The target was the Beta/Gamma crystallin of Shimia gijangensis.

Target sequence: MDILPIVLDPPRSCQNGVFLCCKRQIRQKAETMKKLILLAGVLTVAGCSNPNTLQVTTAPATPEPREVFYAKNIVAAETANPNGAKFDDFKAYQLSNGDRVYCGQMNAMDEVGGYLGYQPFYIRRSGSTIKSVHYTEKSADFADKKCTEARNGGLMISPD

Starting nanobody, numbered sequentially along the chain: QVQLVESGGGLVQAGGSLRLSCAASGRDLSGSPTAWFRQAPGKEREFVAAVLPGGGLNYADSVKGRFTISRDNAKNTVFLQMNSLKPEDTAVYYCAAFYWEKLRRGAEIKEYWGQGTQVTVSS

Co-folded model of the target and the binder:
């Protein structure tokens, strides 16, 4: 029985940890930006600009109990056995654009009661709208990367 | 129009029992996580217990072994059986149901809350 559909995806590329919407050589542009900042100070790097991306700042926040509850249930709903999921290291971040991000570790239970191991999850909320949900499998790198960015004070998001 | 109505609160001696009910109308509870929260004066609201759509049960550590949550889908009602009550269980108890609906992009969280029922446990 599906608890609720979670819509993760505009076109399959941008939200799932692959920069296909910004399918330019991001590594190359990052190095260029570092050099320009050190040398010129006022020059901006003309990087890959997806009109649906935005750099925001983050600050740690104390999650309300209702936030903890629905965030855990949203991410667990995508697993084989939602009722068995275990959680650790739950954190919330307040974004400068008004959004909230939730990060943590979830140990999912498979269909036969085995535990798959703790994997990172990432959730972004704009008001009452869930904009992004990522956990384990092929998107573990995405969730880990986004939560590391959020912990470090800055985050690249899609406003969608 | 979704409504949640709590009942069953009251005054009880420590060690006693109460049963709270949360009756829902306008939408089925069976498809959503449904939970009890409580708030004592001067404290933040805290999670107590939940029943999940698949039948899973979750409890706060402070109430495990004393409280039992259950759902009657035919009556669209969630119950909280509270046994071995302690003065620290004194609070307003709130029932909440959480839904999220698919949008063109993302999902919309819908939260429905009852108005609360007072539980007072005297020494």

All structures and binding effects described here were computed rather than measured, so however plausible, they remain predictions.

## Variant 1: G54D

The binder's Gly54, in CDR2, lightly brushed the target's Asn83. Engineered into the starting sequence, G54D greatly loosened predicted binding and was dropped. Asp54 only grazed target Pro82 and Asn83, and the binder shifted. The loop may have needed glycine's small size or backbone freedom.

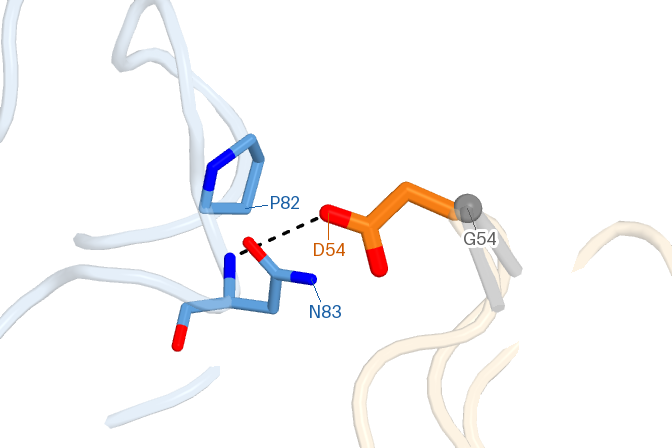
G54D beside target Pro82 and Asn83, with the old side chain gray, the new one orange and target residues blue. The close-ups each come from a single predicted structure, whose polar contacts are dashed; some don't hold up in repeat predictions, and the text doesn't count them.

## Variant 2: P33E and I109P

In CDR1, Pro33 rested against the target's Ile3, Phe69 and Asn73. In CDR3, Ile109 lay against target Tyr70 and Ile130 and made a backbone hydrogen bond with Ser128. All told, the variant was predicted to bind far more weakly and was discarded. No reliable complex emerged. Proline lacks an amide hydrogen for backbone pairing, and glutamate suits greasy surroundings poorly, so either could have been responsible.

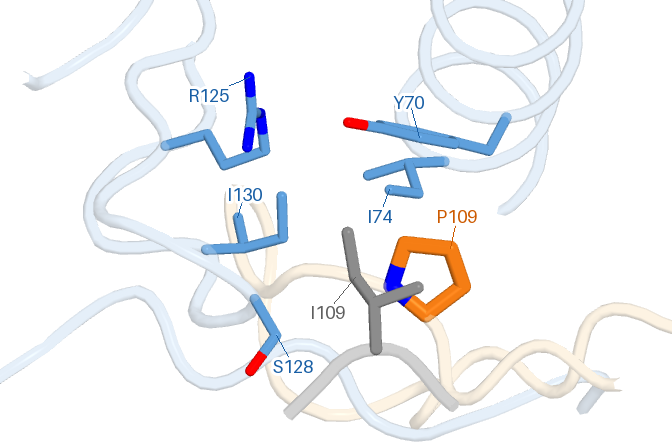
I109P overlaid on the parent's pose, with target Tyr70, Ile74, Arg125, Ser128 and Ile130.

## Variant 3: E108R

The binder's Glu108, in CDR3, hydrogen-bonded to the target's Ser128 and Thr129. E108R made predicted binding essentially no different, and the parent sequence stayed. Arg108 merely skimmed both residues, suggesting that neither those bonds nor the negative charge was essential.

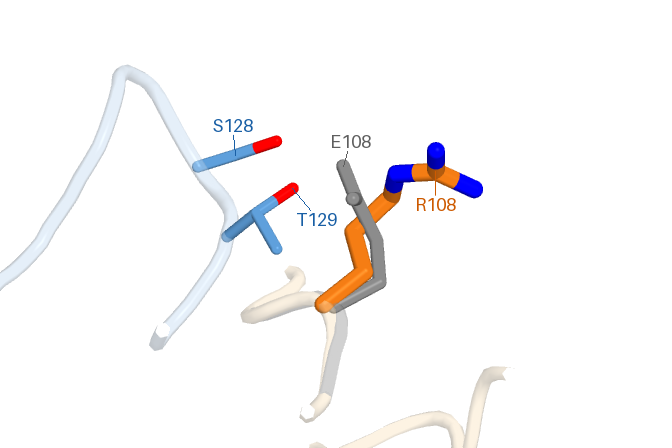
E108R beside target Ser128 and Thr129.

## Variant 4: P33T

This replacement again removed the binder's Pro33 from its seat against target Ile3, Phe69 and Asn73. Relative to the parent sequence, P33T made the nanobody a far poorer predicted binder, and it was rejected. The complex could not be modelled with confidence, leaving the cause unclear, but one change here was enough to upset it.

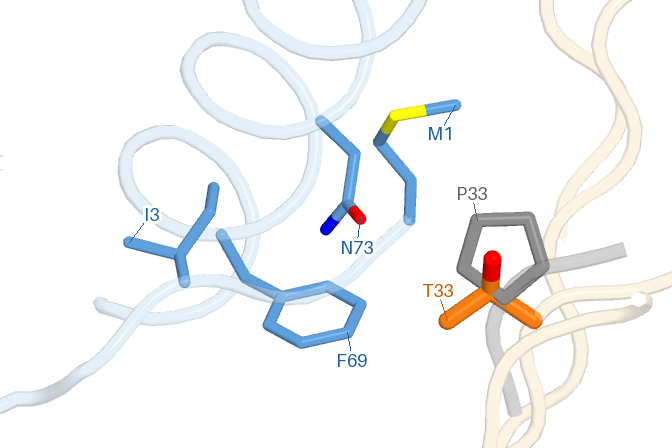
P33T with target Met1, Ile3, Phe69 and Asn73.

## Variant 5: G54D and K102R

The binder's Gly54 grazed target Asn83, while Lys102 in CDR3 grazed target Pro5 and Val7. Under G54D and K102R, predicted binding was much worse, and neither was kept. The binder shifted, with Asp54 near target Pro82 and Asn83 and Arg102 making no lasting contact. G54D alone had caused a large drop, so it could account for this one.

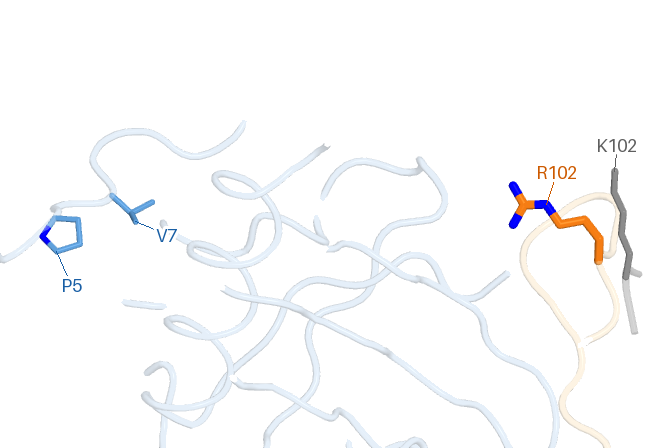
K102R near target Pro5 and Val7.

## Variant 6: P33Y and E101K

The binder's Pro33 touched target Ile3, Phe69 and Asn73, whereas Glu101 in CDR3 only brushed target Leu4. When P33Y and E101K were introduced, predicted binding improved, and the variant became the parent sequence. In a shifted pose, Tyr33 lay against target Phe69 and Asn73, Lys101 had no stable partner, and binder Ile109 additionally reached target Ile74. An aromatic ring plausibly suited the surface around Phe69, although the two replacements could not be credited separately.

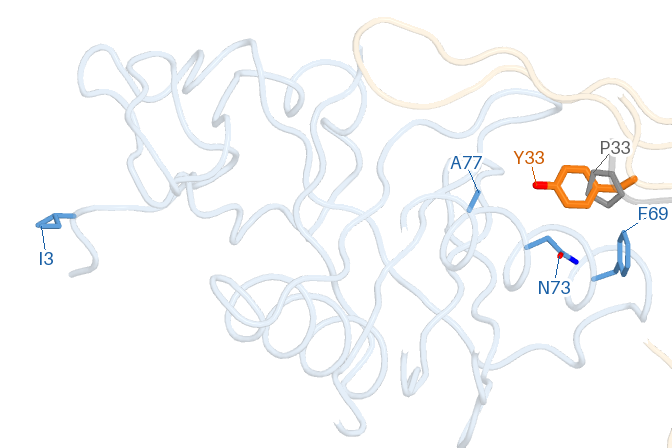
P33Y with target Ile3, Phe69, Asn73 and Ala77.

## Variant 7: L52Y

The binder's Leu52, in CDR2, leaned on the target's Asn83. Engineered into the parent sequence, L52Y preserved predicted binding and was not adopted. Tyr52 touched target Asn73, Pro82 and Asn83 and hydrogen-bonded to Asn73. There seemed to be room for a ring, but the added contacts brought no evident benefit.

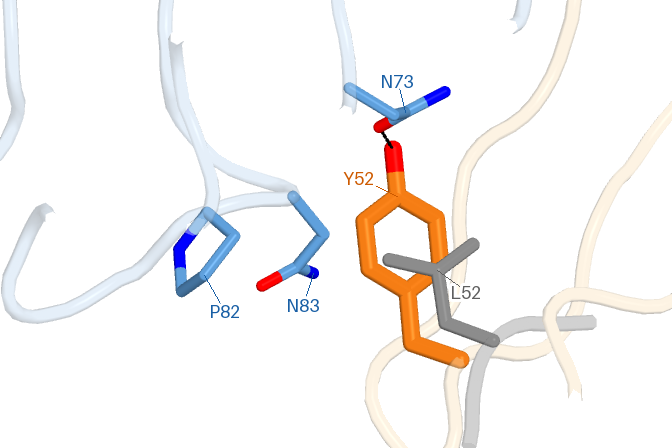
L52Y with target Asn73, Pro82 and Asn83.

## Variant 8: F98E

The binder's Phe98, in CDR3, nestled against Arg66, Phe69 and Tyr70 on a target helix. All told, the F98E variant was predicted to bind much more weakly and was set aside. It yielded no trustworthy pose. Glutamate probably could not replace a ring among aromatic neighbors, since burying a charge is costly even with an arginine nearby.

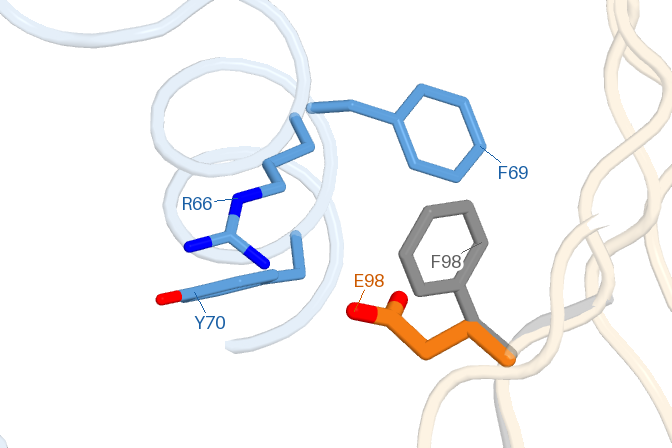
F98E overlaid on the parent's pose, with target Arg66, Phe69 and Tyr70.

## Variant 9: Y33D and L103R

The binder's Tyr33 covered target Phe69 and Asn73, and Leu103 in CDR3 just reached target Thr129. Together, Y33D and L103R made predicted binding far weaker, so the parent sequence stood. Asp33 kept both neighbors and added a hydrogen bond to Asn73, while Arg103 remained marginal. A charge beside target Phe69 may have been unfavorable, but Arg103 could also have contributed.

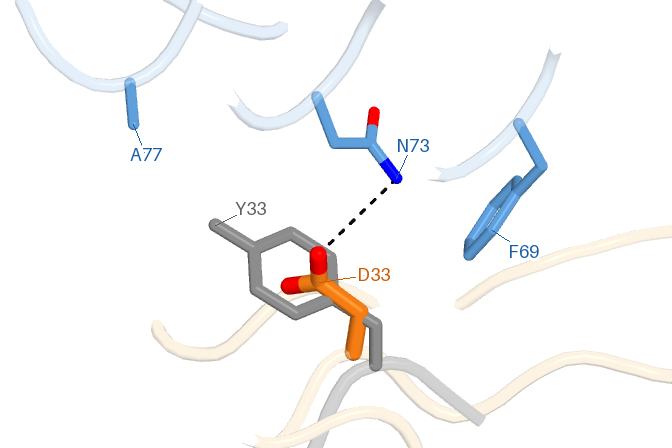
Y33D with target Phe69, Asn73 and Ala77.

## Variant 10: Y33R and I109M

The binder's Tyr33 met target Phe69 and Asn73. Its Ile109 sat among target Tyr70, Ile74 and Ile130, pairing its backbone with Ser128. Relative to the parent sequence, Y33R and I109M gave a far poorer predicted binder, which was discarded. Its placement was uncertain. Either the new charge or the exchange of branched isoleucine for flexible methionine might have disturbed the fit.

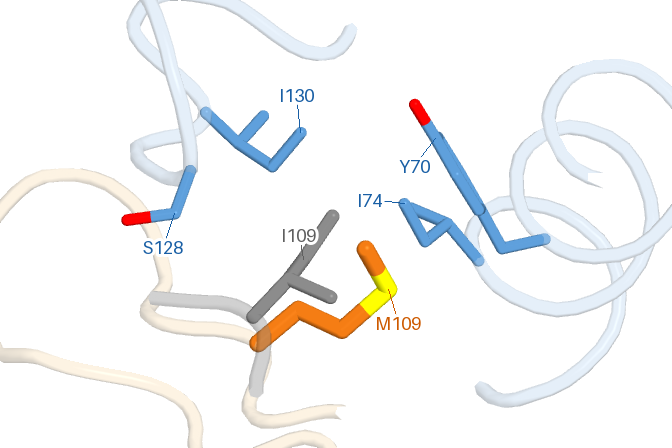
I109M with target Tyr70, Ile74, Ser128 and Ile130.

## Variant 11: G56I and N58Y

In CDR2, Gly56 skimmed the target's Asn83 and Asn58 hydrogen-bonded to it. Under G56I and N58Y, predicted binding was far worse, and both were dropped. Neither new residue held on to the target. The binder's Ala35 and Phe37 lost target Phe69, and Phe37 also lost Pro65, although binder Phe47 gained Pro65 and Trp100 gained Ala77. The added bulk may have changed how the binder sat on the helix.

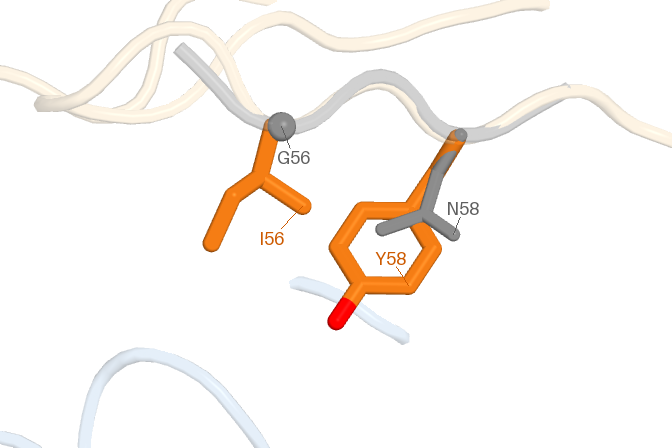
N58Y and G56I, with the old binder overlaid on the new pose and no target residue close enough to draw.

## Variant 12: Y33M and L57Q

The binder's Tyr33 lay against target Phe69 and Asn73, and the backbone of Leu57 in CDR2 hydrogen-bonded to target Asn83. When Y33M and L57Q were introduced, predicted binding declined sharply, and the parent sequence was retained. Both positions kept their contacts, while binder Trp100 lost target Asn73. These modest differences did not explain so large a fall.

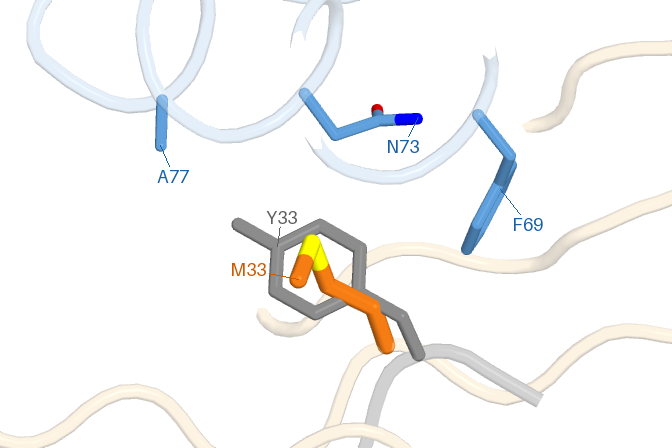
Y33M with target Phe69, Asn73 and Ala77.

## Variant 13: A107I

The binder's Ala107, in CDR3, touched the target's Ile130 and shared a backbone hydrogen bond with it. Engineered into the parent sequence, A107I tightened predicted binding and was carried forward. Ile107 kept that bond but showed no new contact to explain the gain. Its β-branched side chain may have favored the extended backbone needed to pair with a target strand.

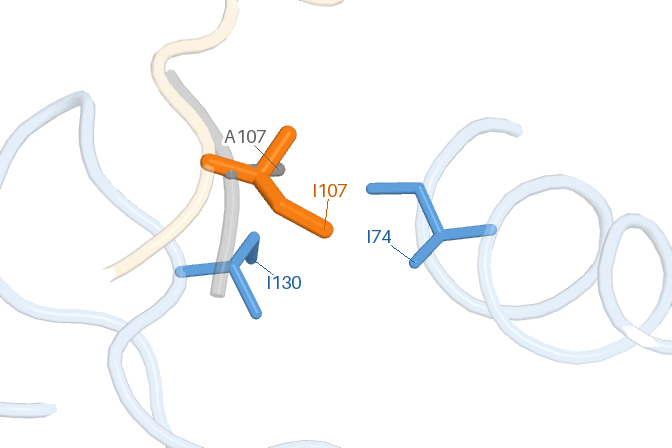
A107I with target Ile74 and Ile130.

## Variant 14: W100F and K101E

In CDR3, Trp100 pressed against the target's Tyr70, Asn73 and Ile74, while Lys101 had no consistent partner. All told, this variant was predicted to bind more strongly, and it became the parent sequence. Phe100 kept all three contacts, the restored Glu101 stayed free, and binder Glu108 regained hydrogen bonds to target Ser128 and Thr129. The smaller ring may have let the loop settle, though the charge reversal could also have mattered.

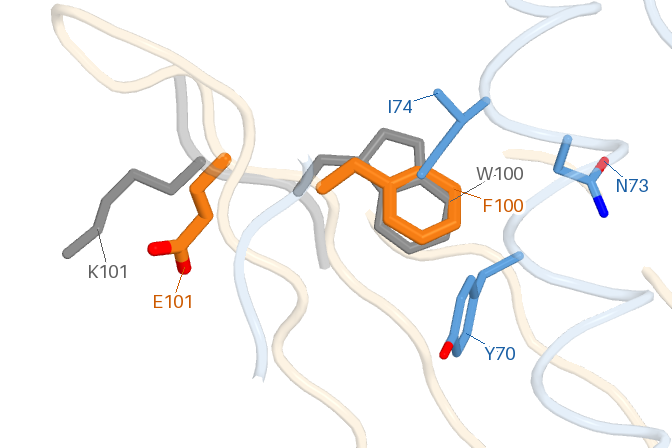
W100F and K101E, with target Tyr70, Asn73 and Ile74.

## Variant 15: R105V and E108P

In CDR3, Arg105 made only glancing contact with target Asp160, and Glu108 hydrogen-bonded to target Ser128 and Thr129. R105V and E108P made predicted binding much weaker and were rejected. No dependable pose was found. Arginine had been tolerated at 108, so proline may have distorted the backbone between the binder's strand-pairing residues, Ile107 and Ile109. A cost from R105V could not be excluded.

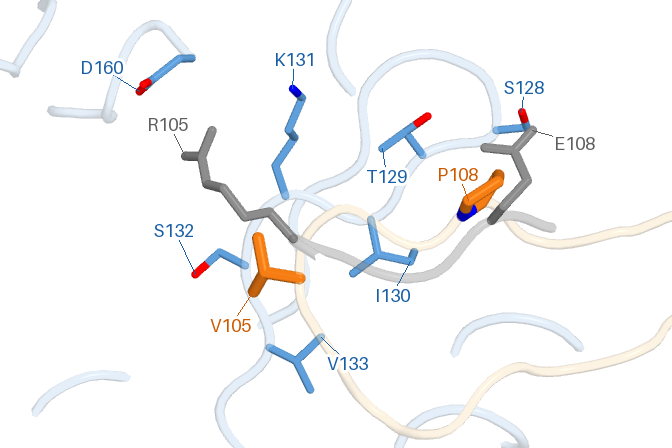
R105V and E108P, with target Ser128 through Val133 and Asp160.

## Variant 16: Y33K and N58W

The binder's Tyr33 rested on target Phe69 and Asn73, while Asn58 now only brushed target Asn83. Relative to the parent sequence, Y33K and N58W produced a poorer predicted binder, which was not kept. Lys33 retained both neighbors, and Trp58 reached target Phe69, Lys72, Asn73 and Phe87. However, binder Leu52 lost target Asn83 and Ile109 lost target Ile74, so the new contacts may have come at the expense of existing ones.

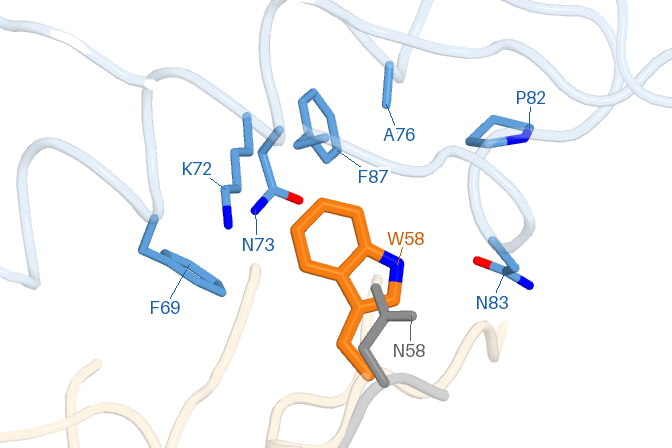
N58W with target Phe69, Lys72, Asn73, Ala76, Pro82, Asn83 and Phe87.

## Variant 17: L52I

The binder's Leu52 now touched both Pro82 and Asn83 of the target. Under L52I, predicted binding was essentially unaffected, and leucine stayed. Ile52 kept only Asn83. As with tyrosine earlier, exact side-chain shape seemed to matter little here.

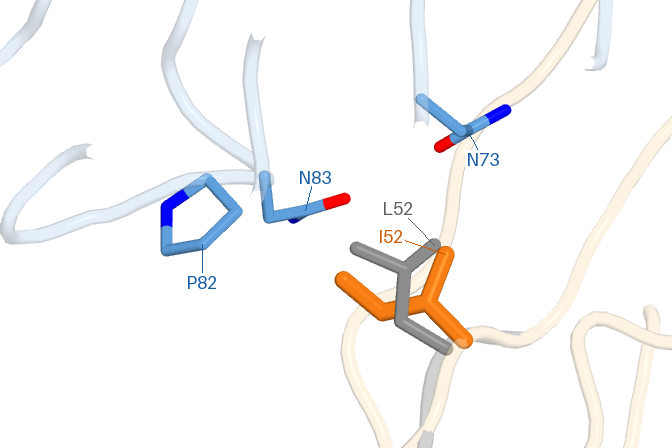
L52I with target Asn73, Pro82 and Asn83.

## Variant 18: Y33S and F98Y

The binder's Tyr33 contacted target Phe69 and Asn73, and its Phe98 contacted target Phe69 and Tyr70. When Y33S and F98Y were introduced, predicted binding held steady, and the parent sequence remained. Ser33 touched Phe69 and hydrogen-bonded to Asn73, Tyr98 kept both aromatic partners, and binder Ile107 lost side-chain contact with target Ile130. A ring at 33 thus appeared dispensable in this pairing, though the replacements might have offset each other.

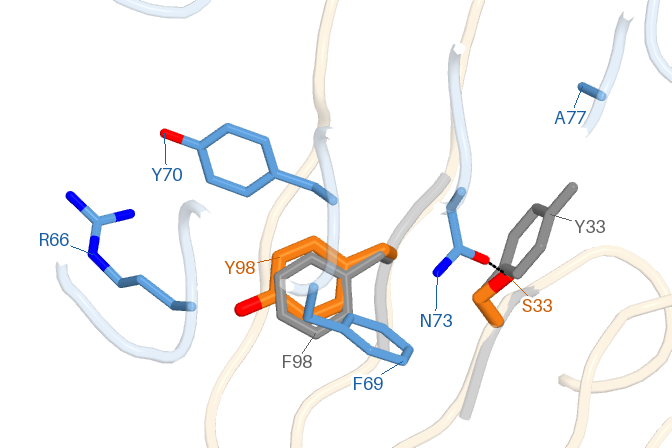
F98Y and Y33S, with target Arg66, Phe69, Tyr70, Asn73 and Ala77.

## What the predictions favored

Variant 14 was the best design, with a confidently modelled interface and far better predicted binding than the start. Its net replacements were P33Y, W100F and A107I.

Final sequence: QVQLVESGGGLVQAGGSLRLSCAASGRDLSGSYTAWFRQAPGKEREFVAAVLPGGGLNYADSVKGRFTISRDNAKNTVFLQMNSLKPEDTAVYYCAAFYFEKLRRGIEIKEYWGQGTQVTVSS

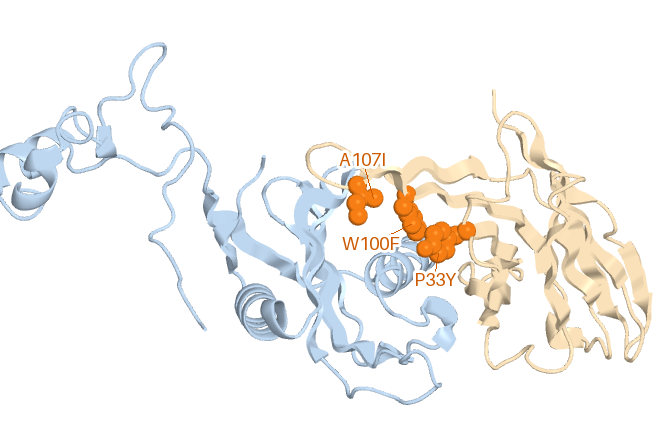
The final complex, with the target pale blue, the binder pale orange and side chains that differ from the start as orange spheres.

The predictions favored a largely hydrophobic face against the target's helical Phe69, Tyr70, Asn73 and Ile74. Binder Tyr33, Ala35, Phe37, Phe47, Ala50 and Phe98 surrounded Phe69, while Phe100 covered the other three. Aromatic side chains suited positions 98 and 100. Tyrosine served well at 33, where serine was tolerated alongside Tyr98, but threonine fared badly, as did every variant carrying methionine or a charge there.

They also favored isoleucines at binder positions 107 and 109, pairing their backbones with target Ile130 and Ser128. Binder Glu111 and Trp113 met target Arg66 through a salt bridge and packing, respectively, though neither was varied. Positions 52 and 108 allowed some freedom.

The changes to avoid were glutamate at 98 and aspartate in place of Gly54. Proline at 108 or 109 and bulky residues at 56 or 58 also looked risky, though they were tested only alongside other replacements. Extra contacts alone did not reliably improve predicted binding.